# Nanobody recognition of ribosomal protein uS8

The target is small ribosomal subunit protein uS8 from Candidatus Woykebacteria.

Target sequence: MISDPIADMLTTIKNGYMAKKEVVRVPSSEFKKKLLKKLVDLEYIKSVIVDDSGKKIDIELLYRNSSPGIVRVKRISKPSLRVYVSKKRLPKVSLLSTIILSTPAGLLTAFEARGKGVGGEVICEVW

Starting nanobody, numbered sequentially along the chain: DVQLVESGGGLVQPGGSLRLSCAASGDISSILAMGWYRQAPGKQRELVATIFVTGATYYADSVKGRFTISRDNAKNTVYLQMNSLRPEDTAVYYCNAAKPLEGLDAKNYWGQGTLVTVSS

Predicted complex (target, then binder):
Amino acid sequence: MISDPIADMLTTIKNGYMAKKEVVRVPSSEFKKKLLKKLVDLEYIKSVIVDDSGKKIDIELLYRNSSPGIVRVKRISKPSLRVYVSKKRLPKVSLLSTIILSTPAGLLTAFEARGKGVGGEVICEVW
Amino acid sequence: DVQLVESGGGLVQPGGSLRLSCAASGDISSILAMGWYRQAPGKQRELVATIFVTGATYYADSVKGRFTISRDNAKNTVYLQMNSLRPEDTAVYYCNAAKPLEGLDAKNYWGQGTLVTVSS
């Protein structure tokens, strides 16, 4: 039984990095595509492509001088306990990590959400 | 348009080896990944191996350690070296090339397939 597909994907990516894999493969969904696109744009992963069937996503992992693009992930809002914040309670922006929110304006980092003046569901933090 | 021409299939005894080739031609400049799929009689087509333009590879668990995918960029050709072949590897093998589309979707191109038979 899969109860948190987003957490499962983030774990697969982290485990792929820990195992020094070049590519990992996860089941596809529209939300996963959006989150993965964001991670590519932020350079936490190298590239992503959905396979011919539309059911699987291939994720090319990013290494810089053998250093993984992601060293840690934290799933914040979960199906068992959703976490929402208003614009006034947005997490502080860190130079060491990225917090990603789902907002009415799409998936945004905490930095972007602050600039746009929106709050949302706090999806995850990646390092 | 991308054209994919496969070669190298045939009949081989268990424990033997084959090397499949897939030559790509046409509008190939935006291909992100190429790979091999296989389909045995009565089964769904399954991924065997993928190679990205960067050289990054992925292998299905059933072929890890026995099959190697590689790419010759000068010839625009992808190879699948199949070692230690087993009867369960018997299938039609298809070359695939994927071009990215917007939203992470892909346009896929397929070869005609080449039959590999592993017979004891």

All structures and binding changes described here are computational predictions, not measurements.

## CDR3 and the target helix

The first variant combines p.Thr57Lys, p.Ala98Val and p.Leu104Trp, and is predicted to bind far worse than the starting design, which remains the reference. In that design, CDR3 residue Leu104 rests against target Lys33, Lys37 and Val48, while Thr57 in CDR2 hydrogen-bonds to target Glu22 and Ala98 grazes target Ile49. Tryptophan may be too bulky beside the helix, but the variant cannot be placed reliably and no single cause can be assigned.

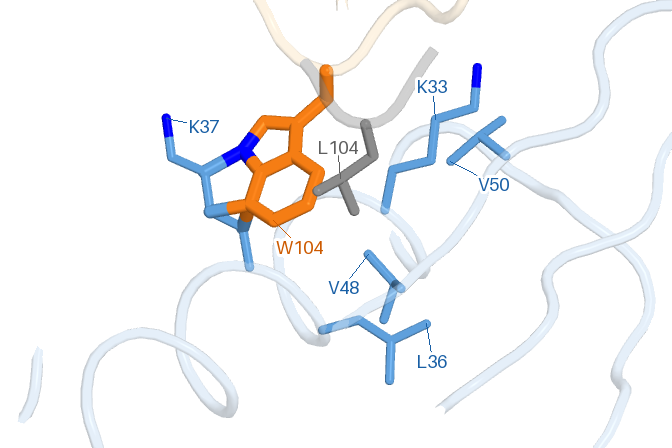
The p.Leu104Trp substitution near target Lys33, Lys37 and Val48, with the old side chain gray, the new one orange and target residues blue. Here and below, any dashes link polar atoms that lie close in one sampled model; a bond that most other predictions lack is treated as absent in the text.

With p.Thr50Glu, p.Pro100Met and p.Leu104Phe, predicted binding is weaker. The binding geometry is again uncertain. Glutamate may put a negative charge near target Asp58, which Thr50 only brushes, and phenylalanine may crowd the leucine site. Pro100 has no lasting target contact, though replacing it could loosen CDR3.

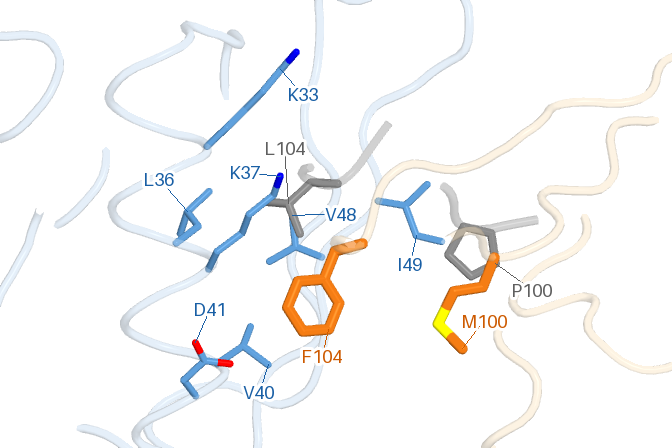
The p.Leu104Phe and p.Pro100Met substitutions, with target Lys33, Leu36, Lys37 and Val48.

## CDR1 and CDR2 on the target strands

The pair p.Phe52Ile and p.Gly55Ala scores far below the reference. Binder Phe52 lies across target Val23, Ile49, Asp58 and Glu60, whereas Gly55 scarcely reaches target Glu22. Isoleucine may cover the strands less well than a flat ring, or the loop may need glycine's flexibility; there is no dependable model of the complex to decide between them.

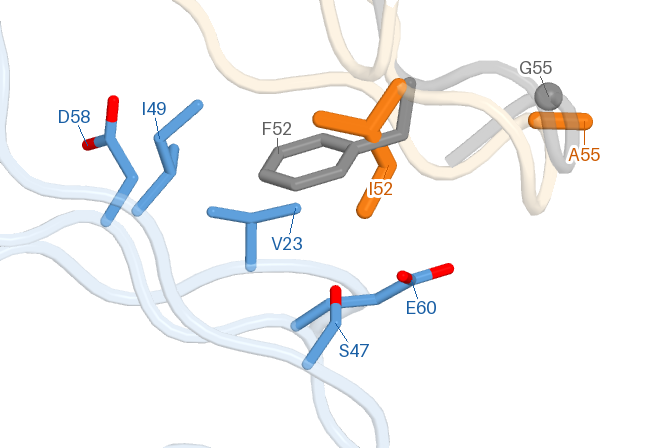
The p.Phe52Ile and p.Gly55Ala variant laid onto the reference pose, near target Val23, Ile49 and Glu60.

The calculation strongly disfavors p.Leu32Ile, p.Phe52Leu and p.Ala106Leu together. All three original side chains touch target Ile49. Although the replacements stay hydrophobic, no clear binding mode emerges, suggesting that shape matters around this residue.

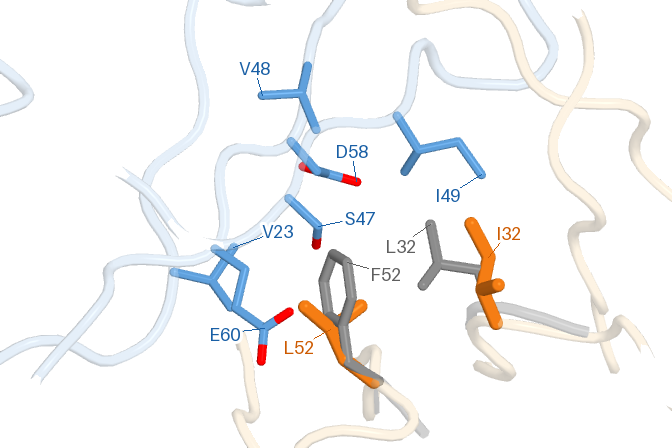
The p.Phe52Leu and p.Leu32Ile substitutions laid onto the reference pose, near target Val23, Ser47 and Ile49.

A variant carrying p.Ile28Thr and p.Thr54Ser is predicted to bind better and becomes the reference. Ser54 keeps threonine's hydrogen bond to target Glu60 while giving up its packing there, and framework Trp110 gains a hydrogen bond to target Asp52. Position 28 has no consistent contact in either form. The hydroxyl thus appears sufficient at 54, although neither substitution can be credited alone.

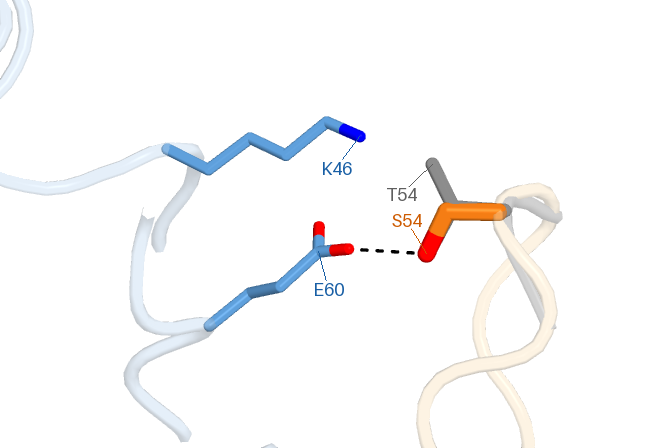
The p.Thr54Ser substitution beside target Lys46 and Glu60.

On its own, p.Ser54His scores below the new reference. Histidine still hydrogen-bonds to target Glu60 and adds packing against it and Lys46, while binder Asn108 picks up a hydrogen bond to target Asp52. These added contacts do not explain the loss; a small hydroxyl may simply suit this charged spot better than a ring.

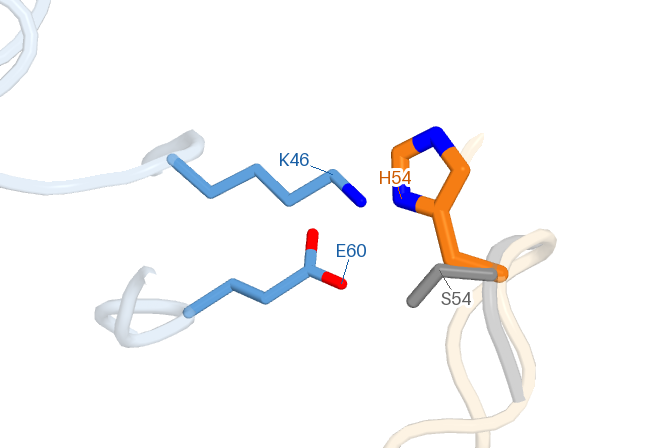
The p.Ser54His substitution beside target Lys46 and Glu60.

Predicted binding is much weaker with p.Phe52Pro and p.Thr57Ser, and the complex is poorly defined. Serine could in principle preserve threonine's hydrogen bonds to target Glu22. Proline is the likelier problem, since it removes the aromatic surface and constrains the CDR2 backbone.

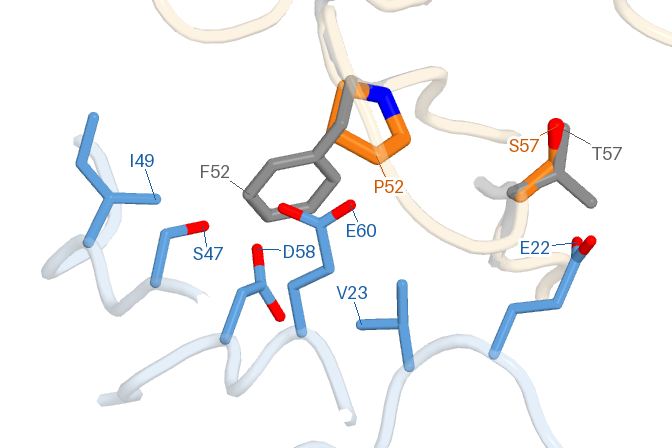
The p.Phe52Pro and p.Thr57Ser variant laid onto the reference pose, near target Glu22, Val23 and Glu60.

The combination of p.Leu32Ile, p.Ser54Arg and p.Tyr58His is also predicted to bind far worse. It alters Leu32's contact with target Ile49, Ser54's bond to target Glu60, and Tyr58's packing on target Val23 and Arg25. Arginine could pair with Glu60, but target Lys46 is also near. Without a reliable pose, the cause stays unresolved.

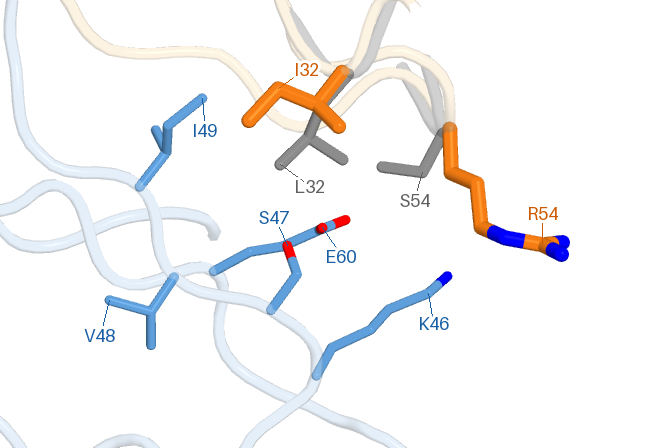
The p.Ser54Arg and p.Leu32Ile substitutions laid onto the reference pose, near target Lys46, Ile49 and Glu60.

## CDR3 along the strand edge

The single substitution p.Leu104Val is favored by the calculation and is carried forward. Valine retains the packing on target Lys33, Lys37 and Val48 and the backbone-to-backbone hydrogen bond with target Val50. It gives up leucine's contact with target Leu36 and packs against Val50 instead. A short, β-branched side chain suits an extended backbone and plausibly fits better between helix and strand, consistent with the poorer results of the variants carrying aromatic rings here.

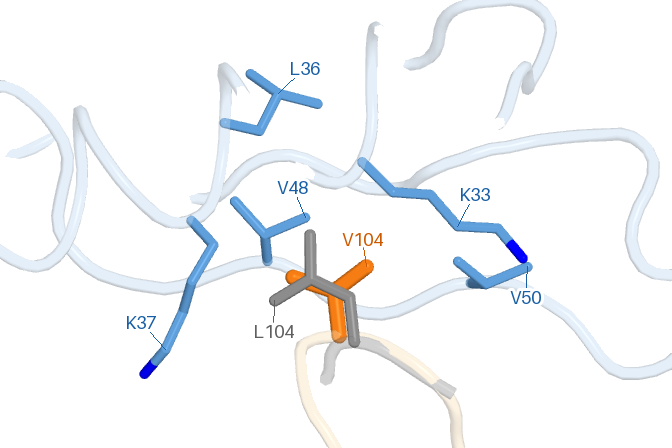
The p.Leu104Val substitution among target Lys33, Leu36, Lys37, Val48 and Val50.

Adding p.Ala33Val and p.Asp105Glu strengthens predicted binding again, and both enter the reference. Glu105 preserves aspartate's salt bridge to target Lys33 and also packs against that lysine, despite approaching the like-charged target Glu30. In CDR1, Val33 just reaches target Ile49, where alanine had no steady contact. Either extension could contribute.

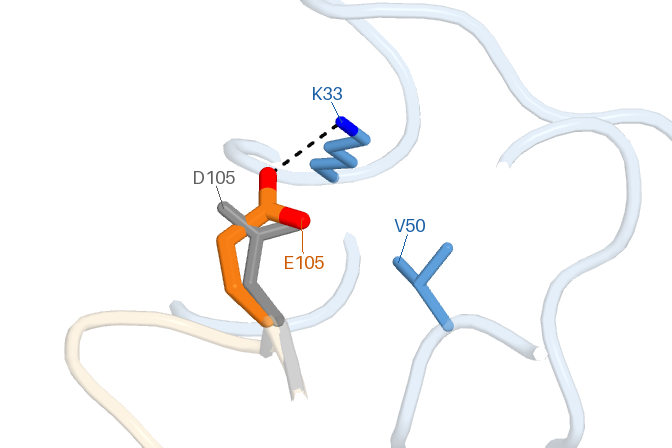
The p.Asp105Glu substitution, with target Lys33 and Val50.

The variant with p.Thr50Leu, p.Gly55Asp and p.Asn108His scores above this reference and replaces it. Asn108 packed and hydrogen-bonded against target Asp52; His108 packs on target Asp51 and Asp52 and hydrogen-bonds to the backbone of Val50 and Asp52. Leu50 makes a new contact with target Asp58, while Asp55, like glycine, hardly meets target Glu22.

Neighboring binder residues adjust: Val33 settles onto target Ile49 as Phe52 loses contact with Ile49 and Asp58. The gain may come from this repacking or from histidine's hold on the backbone. It also suggests that glycine is not essential at 55.

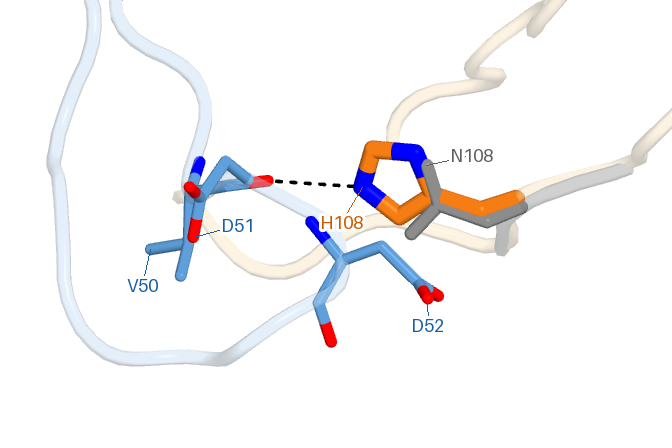
The p.Asn108His substitution beside target Val50, Asp51 and Asp52.

## The strand face and the Glu22 loop

Together, p.Leu32Tyr and p.Phe52Tyr are predicted to bind far worse. Tyr52 keeps phenylalanine's contacts with target Val23 and Glu60. Tyr32 still packs on target Ser47 and adds hydrogen bonds to Ser47 and Glu60, but abandons Ile49. Binder Val33 also loses Ile49, and Glu105 no longer packs on target Lys33 or lies near Glu30. The new polar bonds apparently cannot make up for lost hydrophobic cover.

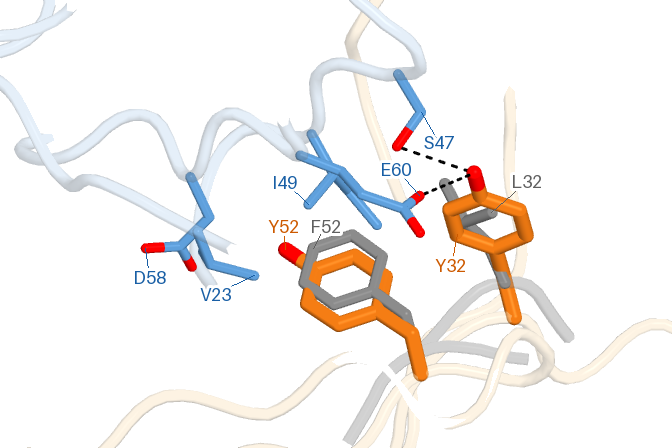
The p.Phe52Tyr and p.Leu32Tyr substitutions near target Val23, Ser47, Ile49 and Glu60.

Predicted binding is essentially unchanged by p.Ala56Gln and p.Thr57Arg, which are not retained. Gln56 keeps alanine's packing on target Glu22 and Glu60 and adds hydrogen bonds to Glu60 and the Leu61 backbone, while binder Ser54 meets target Lys46. Arg57 preserves the backbone hydrogen bond to target Glu22 but loses threonine's side-chain bond. Gains and losses may cancel. This tolerance of arginine suggests that positive charge at 57 was not the first variant's main problem.

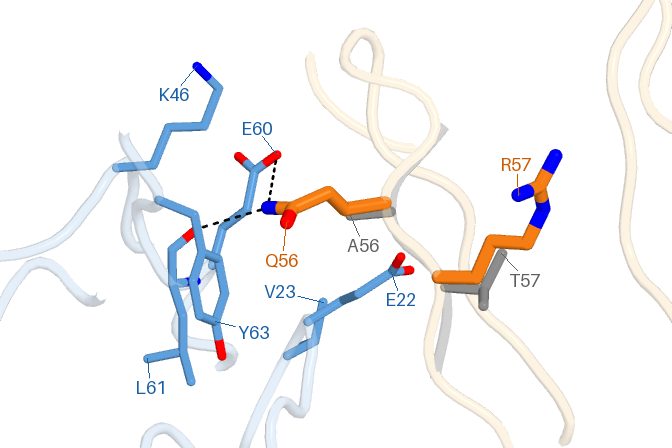
The p.Ala56Gln and p.Thr57Arg substitutions near target Glu22, Glu60 and Leu61.

Alone, p.Leu50Tyr is strongly disfavored. Tyrosine packs on target Asp58 as leucine does, but binder Trp110 loses its hydrogen bond to target Asp52. The larger ring may shift the nanobody's seating, though the contacts only partly explain so large a drop.

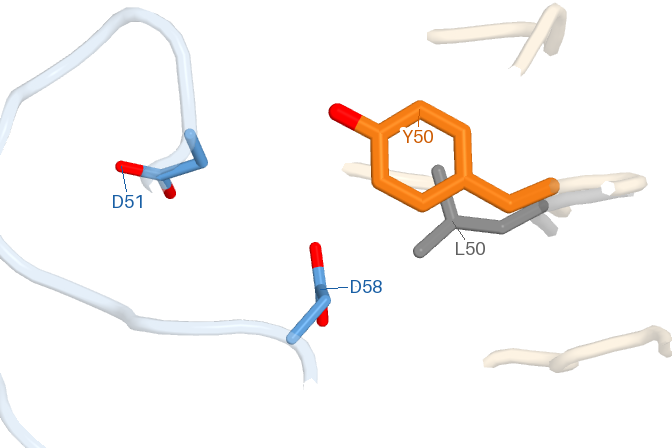
The p.Leu50Tyr substitution, with target Asp51 and Asp58.

With p.Leu32Val and p.Phe52Leu, the design scores below the reference. Leu52 still meets target Val23 and Glu60, but Val32 loses target Ser47 and only skims Ile49. Insufficient reach at 32 is a plausible cause, although the loss of the ring at 52 may contribute.

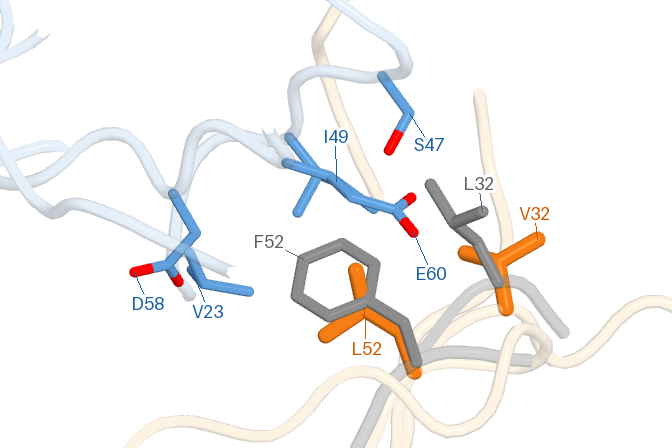
The p.Phe52Leu and p.Leu32Val substitutions near target Val23, Ser47, Ile49 and Glu60.

The substitution p.Tyr58Phe scores about level with the reference and is not adopted. Either ring packs on target Val23 and Arg25, so the hydroxyl appears dispensable.

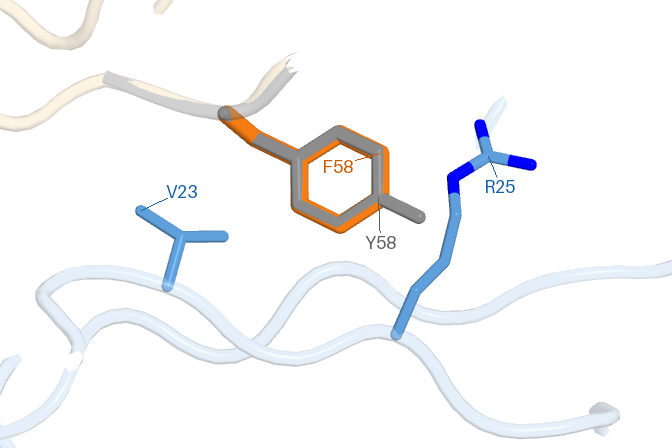
The p.Tyr58Phe substitution against target Val23 and Arg25.

## The whole interface

The best design carries p.Ile28Thr, p.Ala33Val, p.Thr50Leu, p.Thr54Ser, p.Gly55Asp, p.Leu104Val, p.Asp105Glu and p.Asn108His. It is predicted to bind far better than the starting nanobody, with a confidently modelled interface.

Final sequence: DVQLVESGGGLVQPGGSLRLSCAASGDTSSILVMGWYRQAPGKQRELVALIFVSDATYYADSVKGRFTISRDNAKNTVYLQMNSLRPEDTAVYYCNAAKPLEGVEAKHYWGQGTLVTVSS

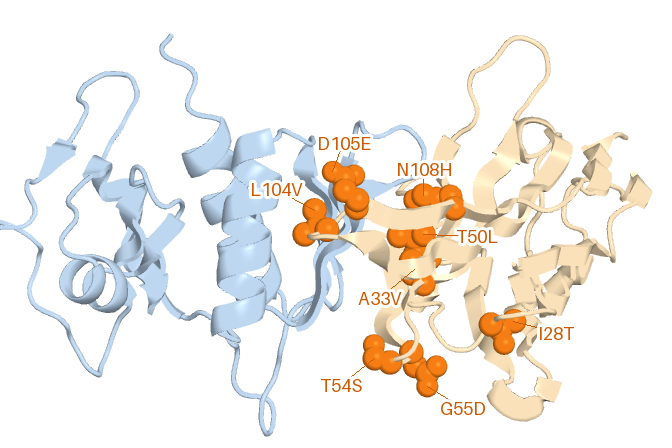
The final complex, with the target pale blue, the binder pale orange and side chains that differ from the start shown as orange spheres.

In CDR3, the predictions favor a compact valine at 104, wedged beside the target helix with its backbone bonded to target Val50. An acidic side chain at 105 pairs with target Lys33, and His108 and framework Trp110 supply packing and hydrogen bonds around target Asp52.

On the strands, they favor hydrophobic cover of target Ile49 by Leu32, Val33 and Ala106, leucine at 50 against target Asp58, and rings at 52 and 58 over target Val23. A small hydroxyl at 54 serves target Glu60, and the backbone at 57 holds target Glu22.

The clearest substitutions to avoid are tyrosine at 50 and histidine at 54. Aromatics at 104 and replacements of Leu32 or Phe52 are also disfavored, though only ever tested alongside other changes. Overall, the predictions favor side chains that fit closely, and extra hydrogen bonds do not by themselves improve a design.